# Nanobody replacements at a helical site on pyrBI

Target, protein pyrBI from Eubacteriales (possibly a single domain): MRRITSACLLQTMRFDNLNGENPEQELEIYCKKLDMKKAAYAIEEKTVQPGGALVVKIKRQYNQYKTDGYLE

Starting nanobody (VHH): QLQLVESGGGLVQAGGSLRLSCTASGSTFVMGWFRQGPGKEREFVASIIVAIGDTYYVDSVKGRFTISRDNAKNTLYLQMNSLKSEDTAVYYCAADTEDDDDFFTHWGKGTRVTVSS

Predicted starting complex, target first:
């Protein structure tokens, strides 16, 4: 019997602009990973930091649990 | 645990070509190549999203290096053309899986490429 019937994750992530890496491309790839897992998500905030790092707040489906409107 | 084994490194003259290979022991989502030159930090070179074939390159290798994959052999390639002395480095294969929340969570041991003038 599953005790948790719906859930989502709220994550804050930082993508650094170092060593040949591109934060916007890395966010794109992250979202493509979610798309391929068929995990629903919504980007809540996206902020460029001094030096070009990217900070992203995202709500996403967790472990295939139903999201019950939490992403809206 | 996902294992990555590189091969194909060696000594090559400037202007020459070399192809690196990396065989993965299981399913991957993103695969890529990084390199670490003498006295330098490890840097991103190229990556591919396995299922859809999208590729990404650092600016310094665009037009010279081509990343590709043979899905049947679960093998990643890096075709390196017009090699320069600054391409001298240990090249690492890196990958992640669909279940990983981060990128490049698994690493090979590296293969050395030396470009002589």
């Amino acid at each position: 019997m599953r005790r948790i019937t719906s859930a989502c994750l709220l994550q804050t992530m930082r993508f650094d602009n170092l060593n040949g890496e591109n934060p916007e491309q890395e966010l794109e790839i992250y979202c493509k990973k979610l798309d391929m897992k068929k995990a629903a998500y919504a980007i809540e905030e996206k902020t460029v930091q001094p030096g070009g790092a990217l900070v992203v707040k995202i709500k996403r489906q967790y472990n295939q649990y139903k999201t019950d409107g939490y992403l809206e | 645990q996902l294992q990555l084994v590189e091969s194909g490194g060696g000594l090559v003259q400037a202007g020459g070509s070399l192809r690196l290979s990396c065989t993965a022991s299981g399913s991957t989502f993103v695969m890529g190549w990084f390199r670490q030159g003498p006295g330098k930090e490890r840097e991103f070179v190229a990556s591919i999203i396995v299922a859809i074939g999208d590729t990404y390159y650092v600016d310094s290798v665009k037009g010279r290096f081509t990343i590709s994959r043979d899905n049947a052999k679960n093998t990643l390639y890096l075709q390196m053309n017009s090699l320069k002395s600054e391409d001298t480095a240990v090249y690492y294969c890196a990958a992640d899986t669909e279940d990983d929340d981060d990128f490049f969570t698994h690493w090979g041991k590296g293969t050395r490429v030396t470009v002589s003038s």

The site centers on a helical surface running from target Q25 to K37, with additional contacts at loop residues N19 and G20 and strand residue R60. Binder F29, I49, A51, Y56 and F103 lie against this surface, while binder D54, D96 and D101 form salt bridges with target K32, K33 and R60, respectively.

Numbering is sequential along each chain and follows no antibody scheme. All structures and outcomes are computed, and none has been checked by experiment.

## 1. Positions 52 and 54

Replacing I with L at position 52 and D with N at position 54 leaves predicted binding about the same. L52 rests against target K32 and M36, where I52 only grazed K32, but neutral N54 gives up the K32 salt bridge. The gain and loss may cancel, and the starting design stays.

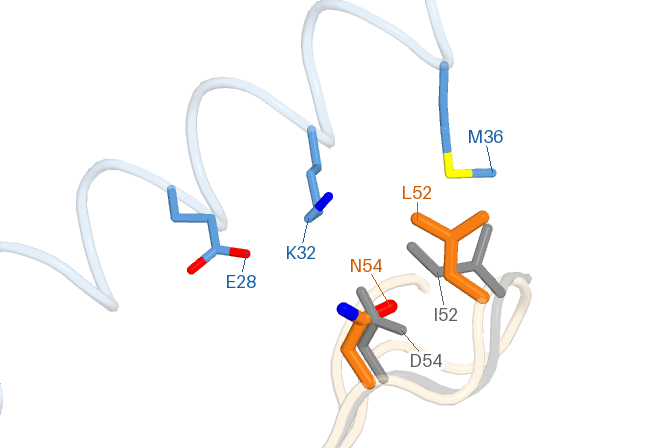
I to L at position 52 and D to N at position 54, with old side chains gray, new ones orange, and target E28, K32 and M36 blue. Dashes in these pictures mark polar contacts in a single prediction; some don't hold up in repeat predictions, and the text doesn't count them.

## 2. Positions 96 and 97

D to Q at position 96 and T to Y at position 97 are together expected to hurt greatly. Both original residues hold target K33, through a salt bridge and a backbone hydrogen bond. The variant cannot be placed reliably, so lost charge and added bulk are only possible causes.

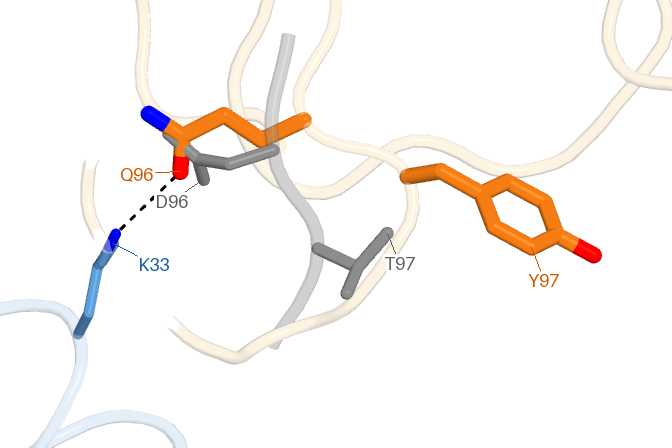
D to Q at position 96 and T to Y at position 97, with target K33.

## 3. Positions 49 and 103

I to W at position 49 with F to N at position 103 gives a far poorer predicted binder. Binder I49 covered target I29 and K32, and F103 covered F15, E26, I29 and Y30. No dependable complex emerges. Tryptophan may crowd the helix, and polar asparagine may suit the largely hydrophobic patch poorly.

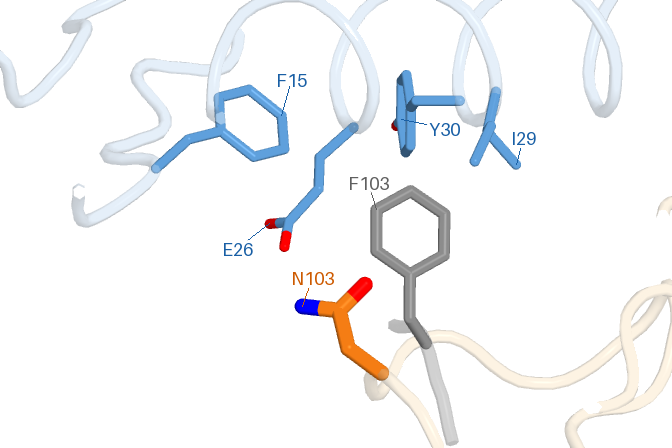
F to N at position 103, overlaid on the earlier pose, with target F15, E26, I29 and Y30.

## 4. Positions 52 and 98

I to L at position 52 and E to L at position 98 are computed to be favorable. L52 again reaches target K32 and M36, and L98 lies along K37, where E98 made a backbone hydrogen bond. Covering methionine and the lysines' hydrocarbon stems plausibly helps, though neither replacement is tested alone. Both are carried forward.

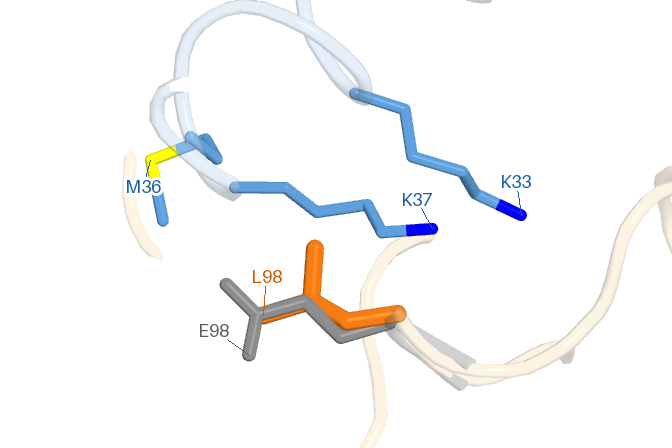
E to L at position 98, with target K33, M36 and K37.

## 5. Positions 29 and 56

With F to Y at position 29 and Y to M at position 56, the modelled interaction gets much weaker. Y29 adds a hydrogen bond to the target K33 backbone but loses contact with I29 and K32. M56 keeps only target Q25, dropping I29 and the hydrogen bond to K32, and binder A51 leaves M36. The new bond apparently cannot offset this thinner coverage.

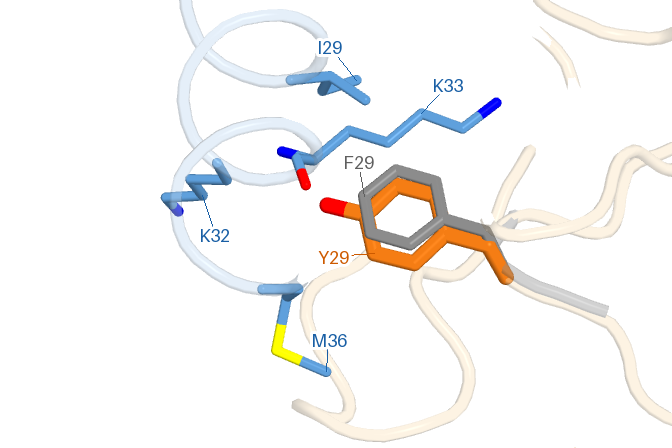
F to Y at position 29, with target I29, K32, K33 and M36.

## 6. Positions 29 and 98

F to D at position 29 and L to D at position 98 are expected to hurt. D29 forms a salt bridge with target K33 but no longer covers I29 or K32, while D98 trades packing against K37 for a backbone hydrogen bond. Despite some new contacts elsewhere, the lost nonpolar surface seems to outweigh charge pairing.

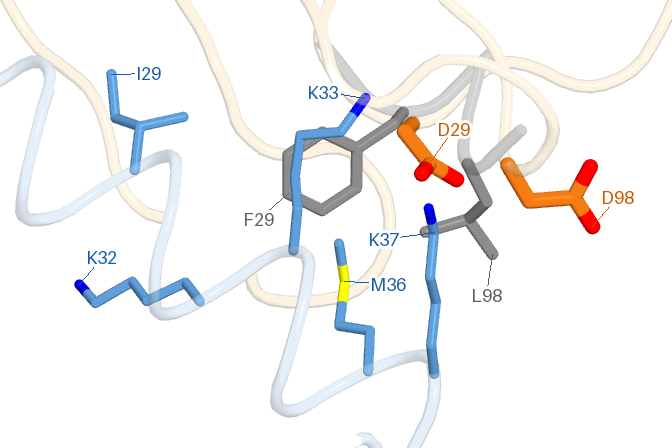
F to D at position 29 and L to D at position 98, with target I29, K32, K33, M36 and K37.

## 7. Positions 56 and 102

Y to Q at position 56 plus D to Q at position 102 is computed to be highly unfavorable. Y56 contacted target Q25, I29 and K32, and D102 made a backbone hydrogen bond with K33. The new arrangement is uncertain, but losing either the ring or a negative charge near the lysines could matter.

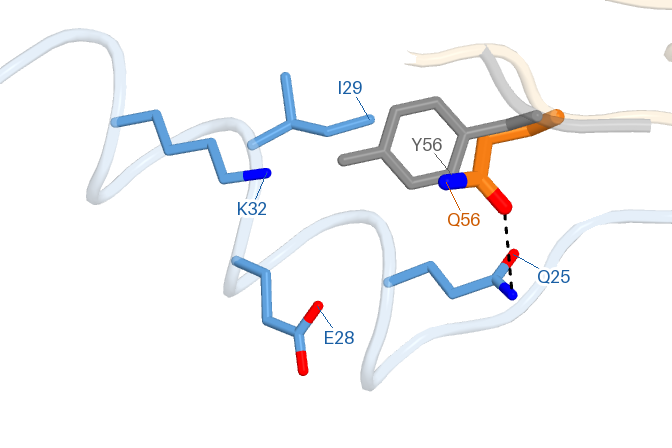
Y to Q at position 56, with target Q25, E28, I29 and K32.

## 8. Positions 29 and 104

F to Y at position 29 and F to Y at position 104 yield a better predicted binder. Y29 keeps ring contacts with target I29, K33 and M36 and adds hydrogen bonds to the backbone of I29 and K33. Neither residue at 104 touches the target consistently, so the new bonds are a plausible explanation, although an indirect effect of Y104 remains possible. This becomes the best design so far, even with binder D54 now near the like-charged target E28.

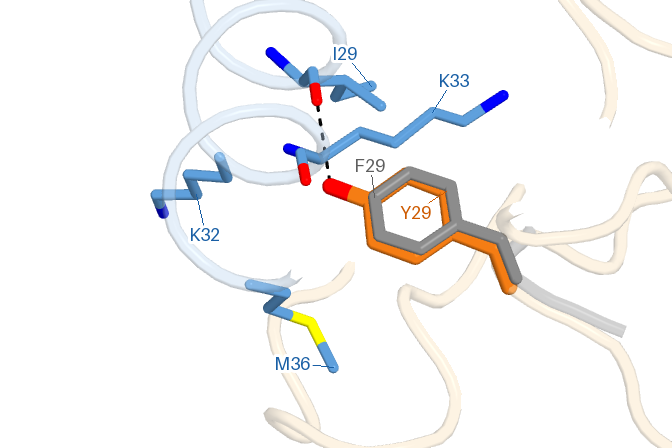
F to Y at position 29, with target I29, K32, K33 and M36.

## 9. Positions 29 and 101

Y to D at position 29 and D to I at position 101 weaken the modelled interaction sharply. No reliable pose results. Aspartate is probably too short to reproduce the tyrosine's packing and hydrogen bonds. D101 was only brushing target Y30 and R60, though its charge may still count.

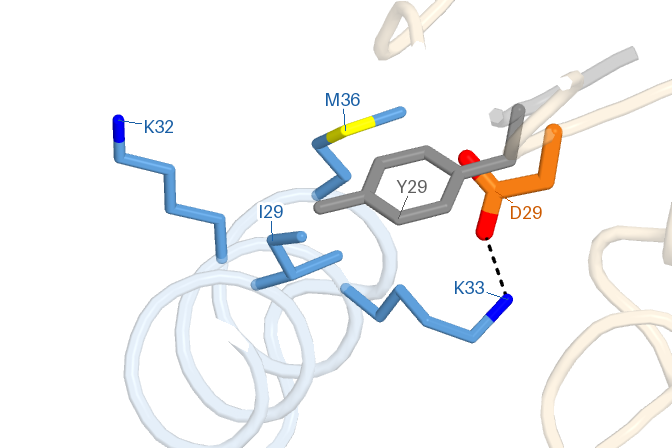
Y to D at position 29, with target I29, K32, K33 and M36.

## 10. Positions 29 and 54

Y to R at position 29 with D to E at position 54 is expected to hurt severely. The binder's placement becomes uncertain. Arginine would put a positive charge where the ring lay among target lysines, and longer E54 might disturb the salt bridge to K32 while still repelling E28.

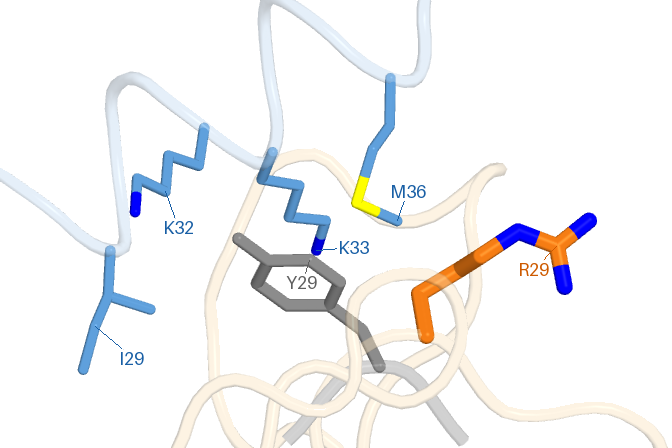
Y to R at position 29, with target I29, K32, K33 and M36.

## 11. Positions 56 and 100

The variant with Y to E at position 56 and D to I at position 100 is a much poorer predicted binder. Its contacts cannot be assigned with confidence. Glutamate could repel target E28, to which Y56 was hydrogen-bonded, and isoleucine may unsettle the loop whose backbone holds target K33.

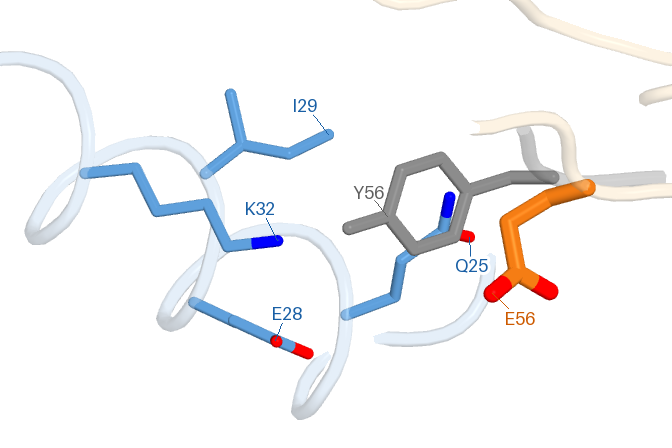
Y to E at position 56, with target Q25, E28, I29 and K32.

## 12. Positions 49 and 103

I to W at position 49 and F to T at position 103 are computed to be very unfavorable. As in variant 3, no trustworthy pose forms. The shared tryptophan may be too large beside target I29, or threonine too small to cover I29 and Y30 as F103 did.

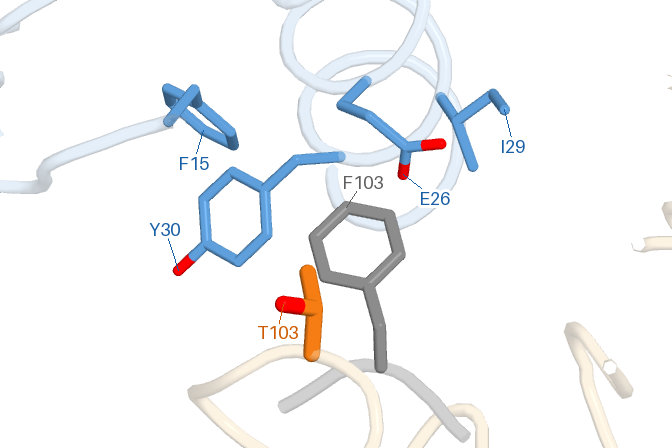
F to T at position 103, with target F15, E26, I29 and Y30.

## 13. Positions 29 and 98

After Y to R at position 29 and L to R at position 98, the modelled interaction gets far weaker. The old residues covered target I29, K33, M36 and K37. The binder now sits differently and neither arginine keeps a stable contact, consistent with repulsion by the target lysines.

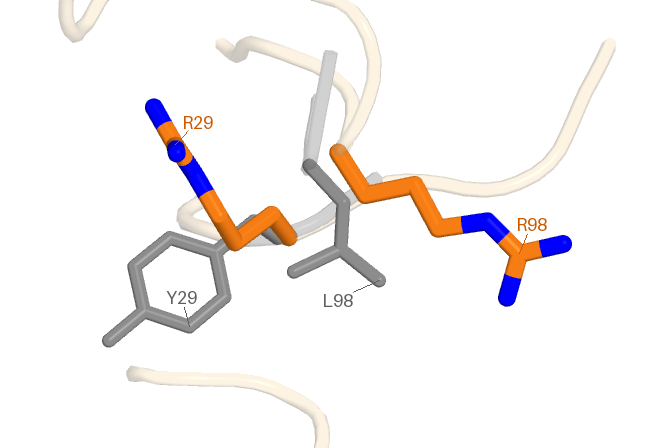
Y to R at position 29 and L to R at position 98, with the old binder overlaid on the new pose.

## 14. Positions 54 and 103

D to N at position 54 and F to L at position 103 are expected to help. N54 sheds both the salt bridge with target K32 and the charge conflict with E28. L103 keeps target I29 and Y30 but releases F15 and E26. Binder Y29 and I49 gain contact with target K32, and binder V30 with I29, so closer seating on the helix may explain the joint benefit. Both replacements enter the best design so far.

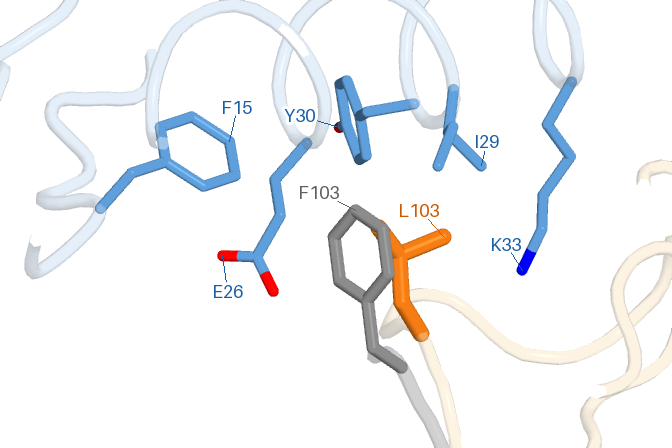
F to L at position 103, with target F15, E26, I29, Y30 and K33.

## 15. Positions 29 and 30

Y to F at position 29 with V to E at position 30 makes a far poorer predicted binder. F29 preserves the packing but lacks the hydroxyl that bonded to the target backbone. Binder E30 still touches target I29 but brings a negative charge close to E26. Either change could contribute.

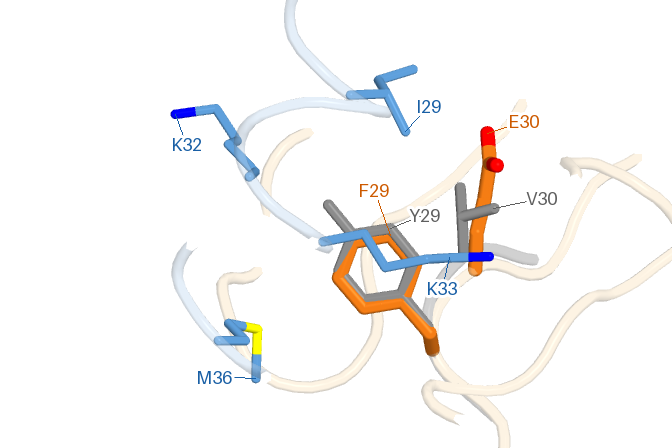
Y to F at position 29 and V to E at position 30, with target I29, K32, K33 and M36.

## 16. Positions 29 and 54

Y to L at position 29 and N to M at position 54 are computed to be unfavorable. L29 touches only target K33, without hydrogen bonds, and binder A51 and L52 lose M36. M54 gains packing against target K32, apparently too little to compensate.

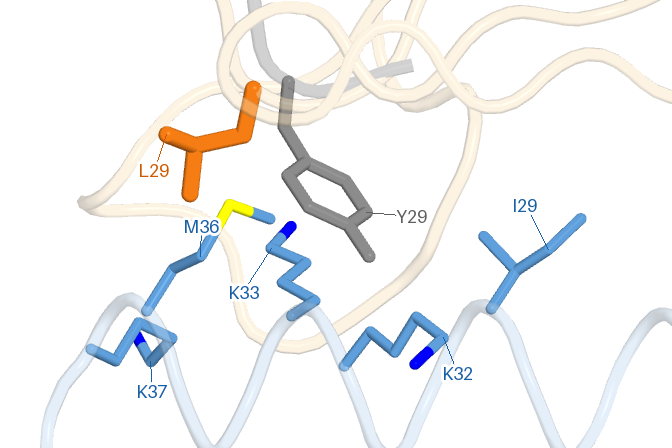
Y to L at position 29, with target I29, K32, K33, M36 and K37.

## 17. Positions 29 and 103

With Y to T at position 29 and L to K at position 103, the modelled interaction gets weaker. T29 retains only packing against target K33 and M36, and K103 exchanges I29 and Y30 for a salt bridge with E26. Binder L98 and D102 also lose backbone hydrogen bonds. Again, an ion pair seems a poor substitute for packing.

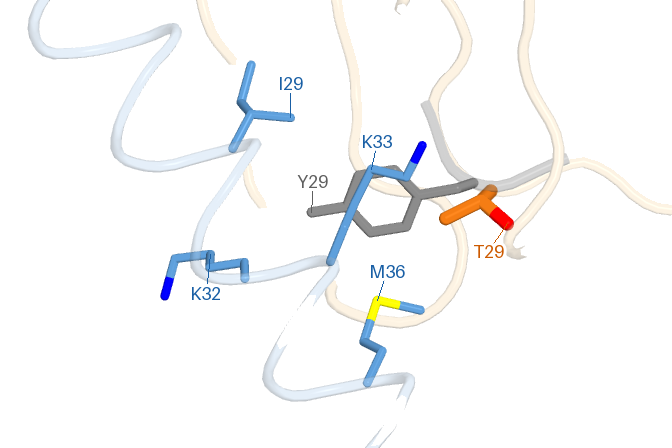
Y to T at position 29, with target I29, K32, K33 and M36.

## Final design and target preferences

Variant 14 is the best overall and a far better predicted binder than the start. It carries Y29, L52, N54, L98, L103 and Y104, and its interface is modelled with confidence.

Final sequence: QLQLVESGGGLVQAGGSLRLSCTASGSTYVMGWFRQGPGKEREFVASIIVALGNTYYVDSVKGRFTISRDNAKNTLYLQMNSLKSEDTAVYYCAADTLDDDDLYTHWGKGTRVTVSS

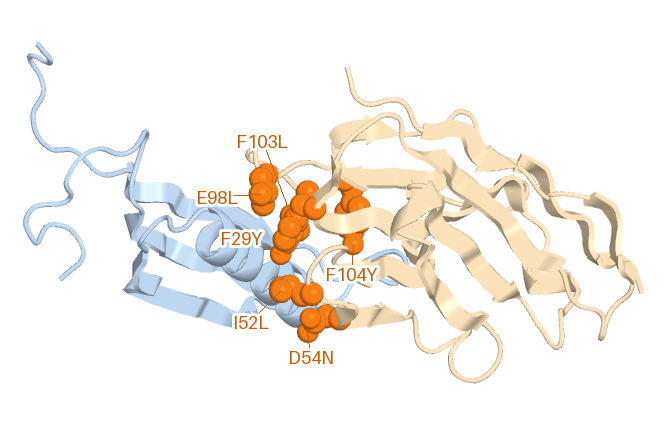
The final complex, with the target pale blue, the binder pale orange and replaced side chains as orange spheres.

The predictions favor nonpolar coverage of the helix, secured by hydrogen bonds. Tyrosine supplies both at binder positions 29 and 56. Medium-sized aliphatic residues suit positions 49, 52, 98 and 103, against target I29, Y30, M36 and the lysine stems, and position 54 can be neutral. The favored design also retains the salt bridges from binder D96 and D101 to target K33 and R60, the loop backbone bonds to K33, and binder F44's backbone bond to target N19.

Because replacements come in pairs, these individual preferences are inferences. The predictions argue against arginine facing the target lysines, glutamate near target E26 or E28, removing the ring at position 29 or 56, and tryptophan at 49 combined with a small polar residue at 103.